# Reading a minibinder's interface with Mytilus TRIM2

The starting design is a 73-residue minibinder that lays its first strand alongside a strand of its target, tripartite motif-containing protein 2 from Mytilus (possibly a single domain of it). Backbone hydrogen bonds join the strands, while the binder's helices cover neighboring side chains.

Target sequence: MDFSVRQVIIFGSDYQRKVTLEFDKTGNKLFNYAYRIRTDSLNIVYVVDCLDDEDNGRLVAVDRNDRLKFTYEAHTEFGIFQPEGITITPSDNIVVADYHNKSLHVINSKGDLLGLQFIFKDLNICDPCSLCFDTGGYLLIGCGKEKDEDYGEIYVVKMVDNLG

Starting design: MLDVDFDDPTIPDRLKQAAKDMAKDSLKNSKDPRFILIFLEPGVPFKDGEIVASLLVKALKKKGVNAVVEVEQ

Every structure and binding outcome here is computed rather than measured. Each step mutates the parent sequence, meaning the best design so far.

## 1. Would lysine in place of Arg14 disrupt binding?

No, it is predicted to enhance binding. Both side chains rest against the target's Tyr15 from the first helix. Nearby, the binder's Leu15 gains contact with the target's Phe11, so the benefit may be indirect. Lys14 enters the parent sequence.

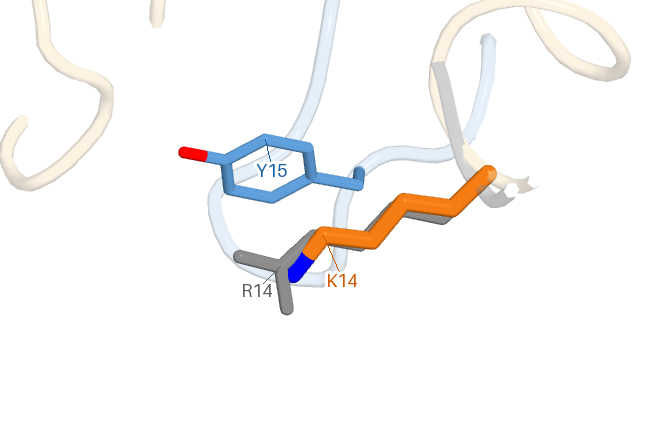
Lysine in place of Arg14 beside the target's Tyr15, with the old side chain gray, the new one orange and target residues blue. Each close-up shows one of several predicted models, with close polar atoms joined by dashes; the text goes by what most predictions agree on, which may be fewer bonds.

## 2. Would histidine in place of Leu40 make binding worse or better?

Far worse, by prediction. This first-strand position still touches the target's Phe11, but the binder's Leu15 loses that ring and its Phe35 loses a backbone bond to the target's Gln7. Polar histidine probably suits this greasy patch poorly.

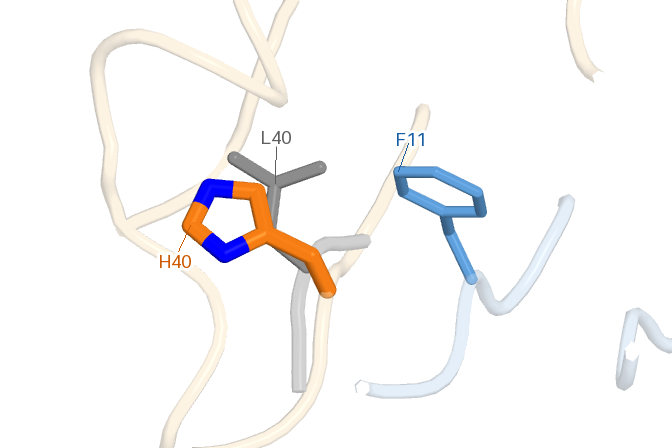
Histidine in place of Leu40, with the target's Phe11.

## 3. Would asparagine in place of Glu41 strengthen the grip?

No, the predicted grip weakens sharply. Just beyond the first strand, Glu41 hydrogen-bonds to the target's backbone at Phe11 and Ser13 and forms a salt bridge with its Arg64. With shorter, uncharged asparagine, no reliable binding pose emerges, suggesting that reach and charge matter.

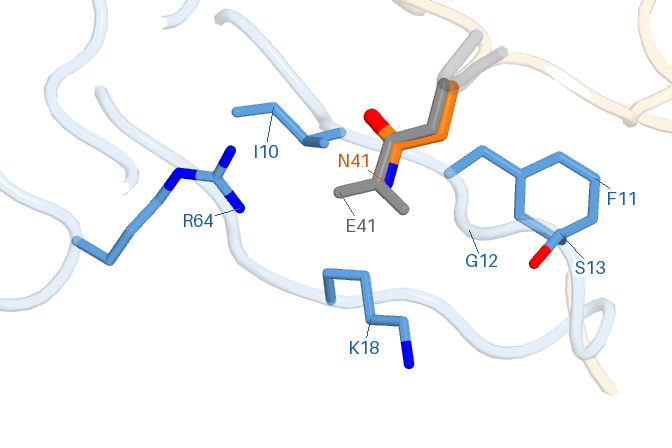
Asparagine in place of Glu41, with the target's Ile10, Phe11, Ser13 and Arg64.

## 4. Does asparagine in place of Pro33 reduce the binder's hold?

No, the modelled hold becomes firmer. Proline, in the loop before the first strand, leans on the target's Gln7. Asparagine instead touches the target's Phe3 and makes backbone bonds with its Ser4 and Val5, while the binder's Phe35 also bonds to Val5.

Proline restricts the backbone and lacks an amide hydrogen, so removing it plausibly lets the strand pairing extend. Asn33 is carried forward.

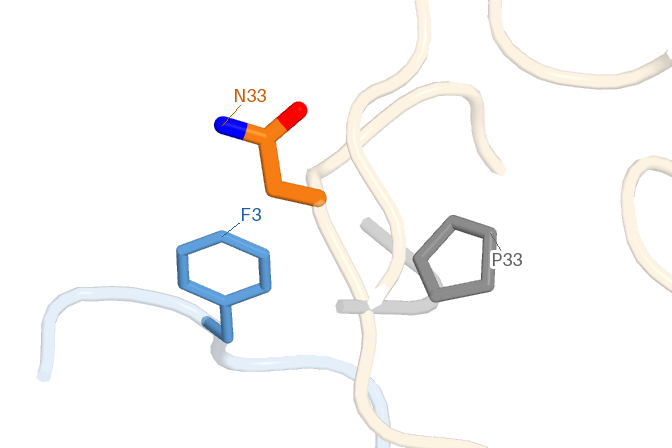
Asparagine in place of Pro33 near the target's Phe3, with the old binder laid onto the new pose.

## 5. Tighter or looser with phenylalanine in place of Val65?

Neither, really, in the prediction. Neither side chain makes lasting contact with the target from this loop, and small rearrangements elsewhere bring no net gain. Val65 stays.

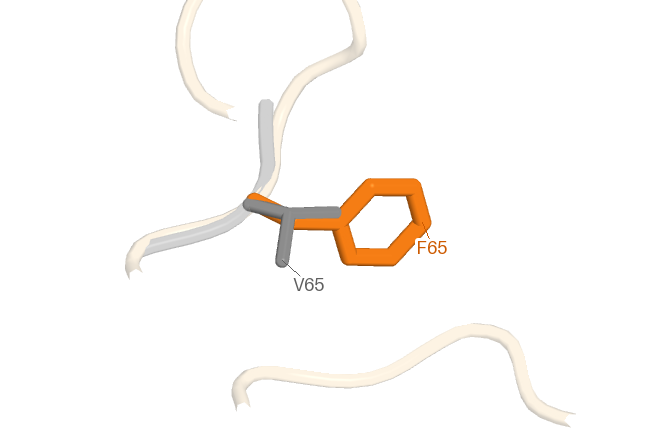
Phenylalanine in place of Val65, with no target residue close enough to draw.

## 6. Would valine in place of Glu41 disrupt binding?

Yes, predicted binding is badly disrupted. Valine keeps the backbone bond to the target's Phe11 but loses the salt bridge to its Arg64 and contact with its Ile10 and Lys18. The whole pose shifts, again suggesting that glutamate anchors this end.

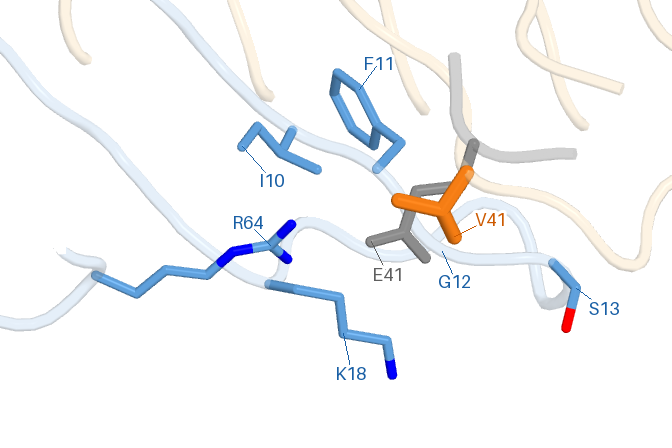
Valine in place of Glu41, with the target's Ile10, Phe11, Lys18 and Arg64.

## 7. Would leucine in place of Phe39 make binding worse or better?

Much worse, as modelled. Leucine preserves the first strand's backbone bonds to the target's Ile9 and Phe11 and still meets its Ile10 and Ile37, but no longer reaches its Thr39. An aromatic ring probably fills this space more fully.

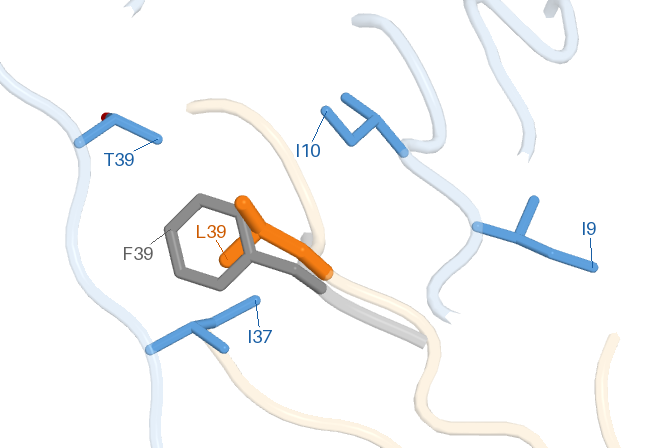
Leucine in place of Phe39, with the target's Ile9, Ile10, Ile37 and Thr39.

## 8. Would methionine in place of Ala67 strengthen the grip?

No, the computed grip is far weaker. Alanine, on the second strand, only grazes the target's Phe3, and methionine finds no steady partner. The binder's Asn33 loses its contacts with the target's Phe3 and Val5, so extra bulk may unsettle the extended pairing.

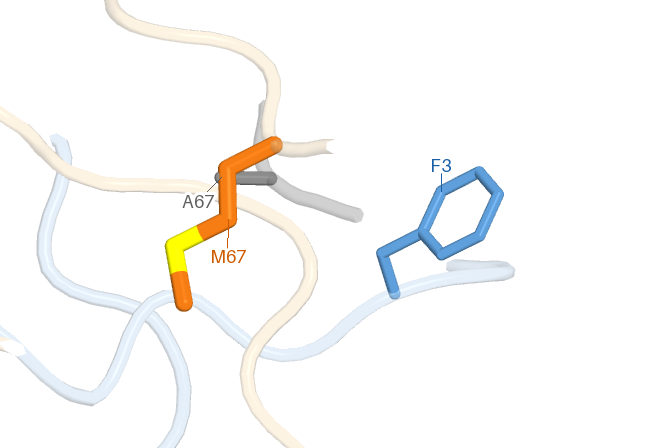
Methionine in place of Ala67, with the target's Phe3.

## 9. Does leucine in place of Asp25 reduce the hold?

No, the predicted hold is essentially unaffected. Leucine still lies against the target's Arg17 from the first helix, but gives up the salt bridge to it and a hydrogen bond to the target's Thr20. Those bonds appear dispensable, though Asp25 stays.

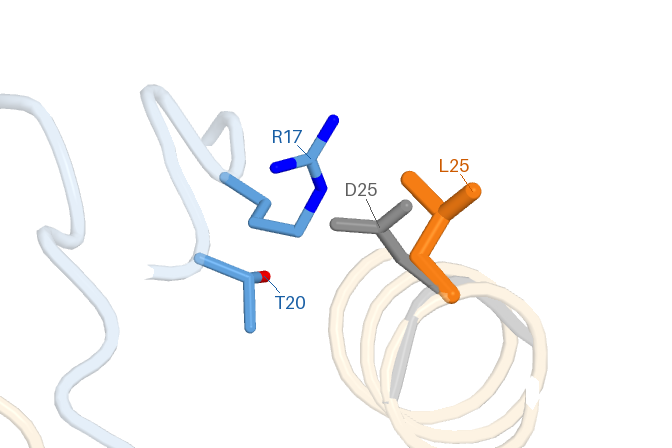
Leucine in place of Asp25, with the target's Arg17 and Thr20.

## 10. Tighter or looser with leucine in place of Glu72?

About the same, by prediction. On the second strand, glutamate touches the target's Arg36 and pairs with its Arg38, whereas leucine merely brushes that stretch. This salt bridge also seems to contribute little, and the parent sequence is unchanged.

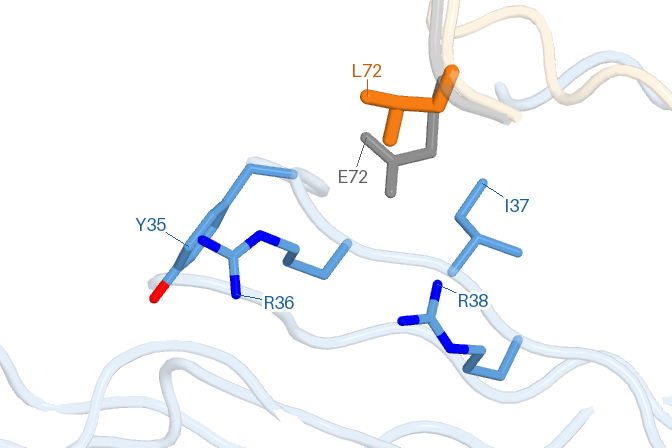
Leucine in place of Glu72, with the target's Tyr35, Arg36, Ile37 and Arg38.

## 11. Would isoleucine in place of Ser26, lysine in place of Asn33, tyrosine in place of Phe39 and glutamate in place of Asn66 disrupt binding?

Yes, predicted binding declines. In the first helix, Ile26 trades a hydrogen bond to the target's Gln7 for packing against it and Ile9. Lys33 loses the backbone bonds to the target's Ser4 and Val5, Tyr39 misses its Thr39, and the loop residue Glu66 leaves its Phe3. Shortened strand pairing could be responsible, but no mutation is isolated.

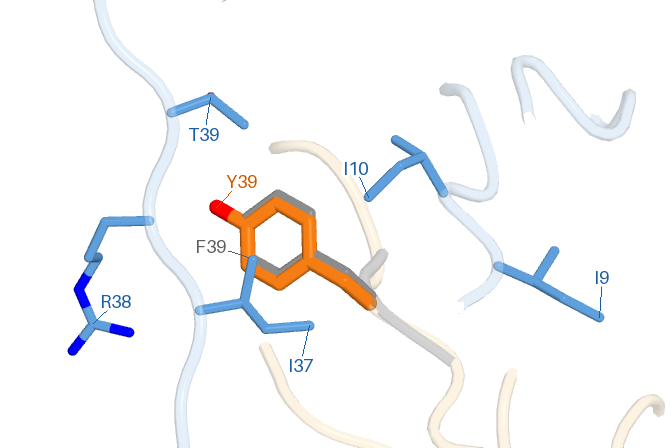
Tyrosine in place of Phe39, with the target's Ile10, Ile37 and Thr39.

## 12. Would proline in place of Ser26, isoleucine in place of Asp32, tyrosine in place of Phe39 and leucine in place of Asp48 make binding worse or better?

Far worse, in the model. Pro26 loses the hydrogen bonds to the target's Gln7 and may distort the first helix. The loop residue Ile32 makes no steady contact, and Tyr39 again misses the target's Thr39. In the second helix, Leu48 touches the target's Tyr15 but cannot hydrogen-bond to it as aspartate does. Any of these could contribute.

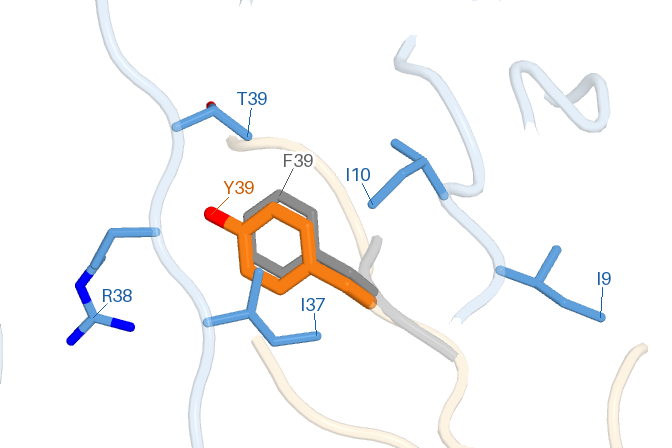
Tyrosine in place of Phe39, with the target's Ile9, Ile10, Ile37 and Thr39.

## 13. Would aspartate in place of Val68 strengthen the grip?

No, predicted binding stays roughly where it is. Both residues touch the target's Phe3 from the second strand, so this contact apparently needs no hydrophobic side chain. Val68 remains.

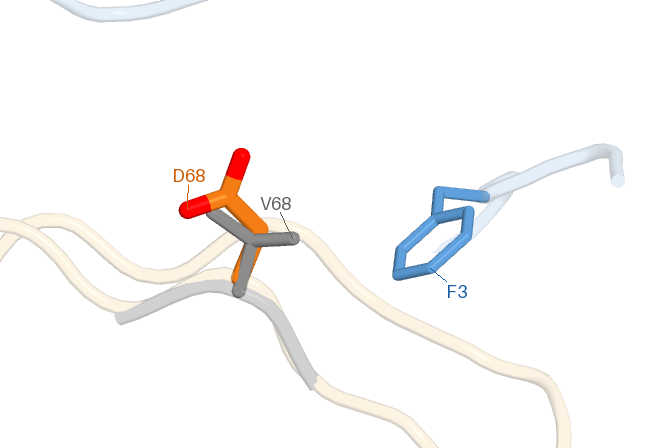
Aspartate in place of Val68, with the target's Phe3.

## 14. Does leucine in place of Ala67 reduce the hold?

Yes, the modelled hold is greatly reduced. Like methionine, leucine makes no lasting target contact, and the binder's Asn33 lets go of the target's Phe3. The binder's Ser26 and Asn29 also lose contacts. There seems to be little room at position 67.

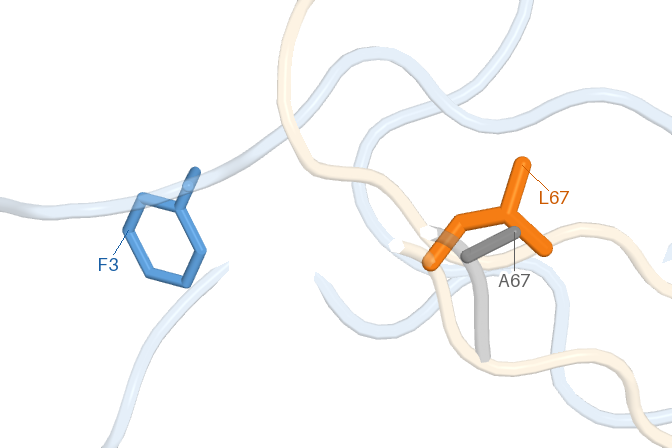
Leucine in place of Ala67, with the target's Phe3.

## 15. Tighter or looser with aspartate in place of Asn29, proline in place of Asn33, leucine in place of Phe39 and asparagine in place of Val68?

Much looser, by prediction. No dependable pose emerges, so new contacts cannot be read. In the parent sequence, the loop residue Asn29 touches the target's Phe23, and Val68 its Phe3. Restoring Pro33 undoes an earlier gain and Leu39 fares badly alone, making both likely contributors.

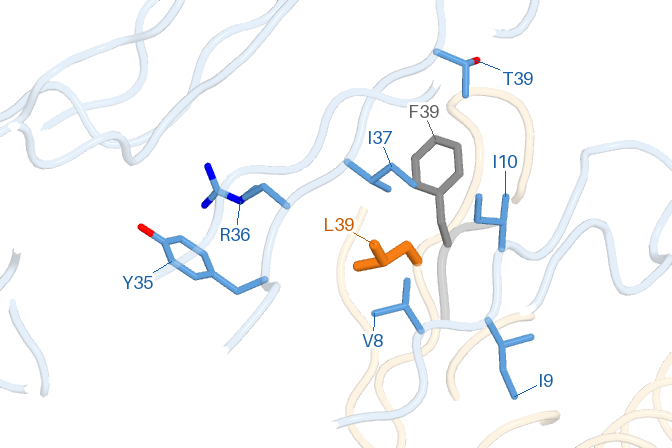
Leucine in place of Phe39, with the target's Ile9, Ile10, Tyr35, Ile37 and Thr39.

## 16. Would lysine in place of Arg34, tyrosine in place of Glu41, valine in place of Ala67 and leucine in place of Val68 disrupt binding?

Yes, computed binding suffers severely. The pose shifts: Lys34, on the first strand, loses the target's Val5, Val67 has no steady partner, and Leu68 moves to the target's Tyr35. Tyr41 hydrogen-bonds to the target's Asn43 but forfeits the Arg64 salt bridge. The result fits earlier sensitivity at positions 41 and 67 without isolating either.

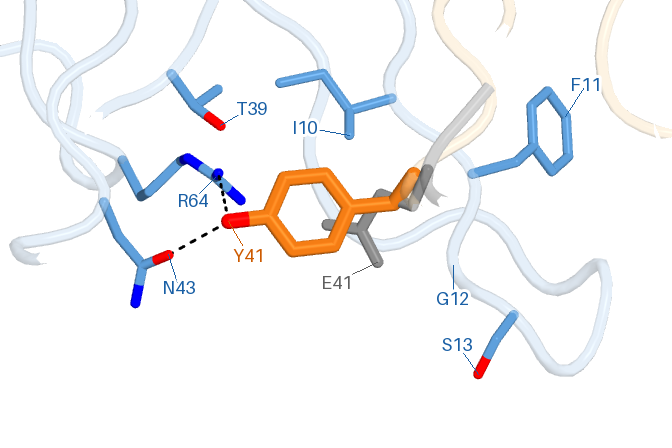
Tyrosine in place of Glu41, with the target's Phe11, Thr39, Asn43 and Arg64.

## 17. Would histidine in place of Phe35, tyrosine in place of Phe39, asparagine in place of Val68 and glutamine in place of Glu72 make binding worse or better?

Better, the prediction says. His35 keeps the first strand's backbone bonds and exchanges contact with the target's Phe3 for its Tyr33. Tyr39 now reaches the target's Thr39, and Asn68 still touches its Phe3. Gln72 swaps the salt bridge for hydrogen bonds to the target's backbone at Tyr35 and Ile37.

The binder's Asp21 also gains a salt bridge to the target's Arg17. All four mutations are kept, and none can take individual credit.

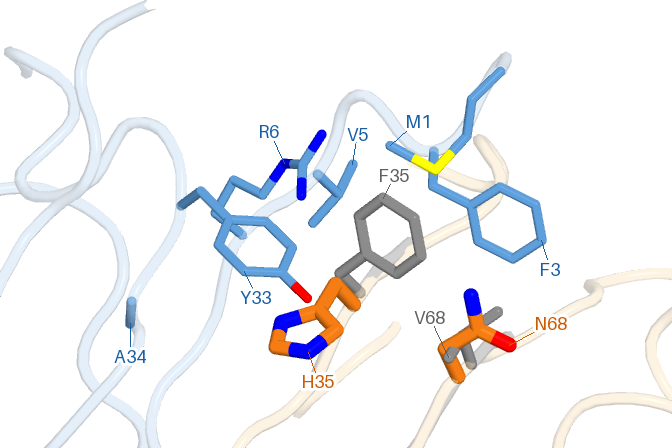
Histidine in place of Phe35 and asparagine in place of Val68, with the target's Phe3, Val5, Arg6 and Tyr33.

## What this target wants

The best design comes from step 17 and carries Lys14, Asn33, His35, Tyr39, Asn68 and Gln72. It is predicted to bind far better than the start, with a confidently modelled interface.

Final design: MLDVDFDDPTIPDKLKQAAKDMAKDSLKNSKDNRHILIYLEPGVPFKDGEIVASLLVKALKKKGVNANVEVQQ

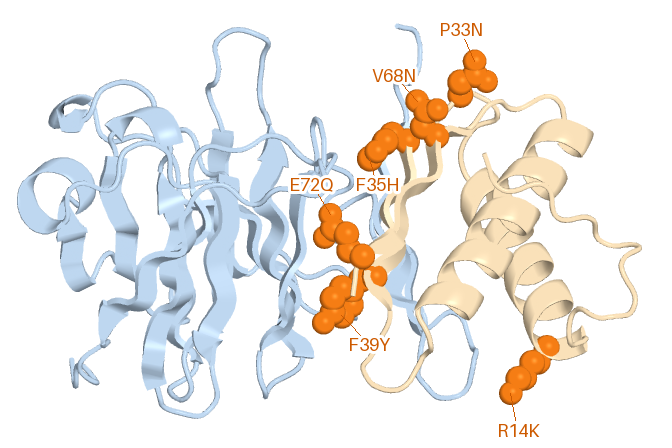
The final complex, with the target pale blue, the binder pale orange and side chains that differ from the start as orange spheres.

The predictions favor continuous backbone pairing between binder residues 33 to 41 and the target's Ser4 to Phe11, with asparagine rather than proline at 33. They favor an aromatic ring at binder position 39, leucine at 40 among the hydrophobic residues around the target's Phe11, and glutamate at 41 facing the target's Arg64. In the first helix, lysine is preferred to arginine at 14.

Binder positions 25, 65, 68 and 72 look tolerant. The changes to avoid, on these predictions, are shrinking the ring at 39 to leucine, putting histidine at 40, replacing Glu41 and adding bulk at Ala67.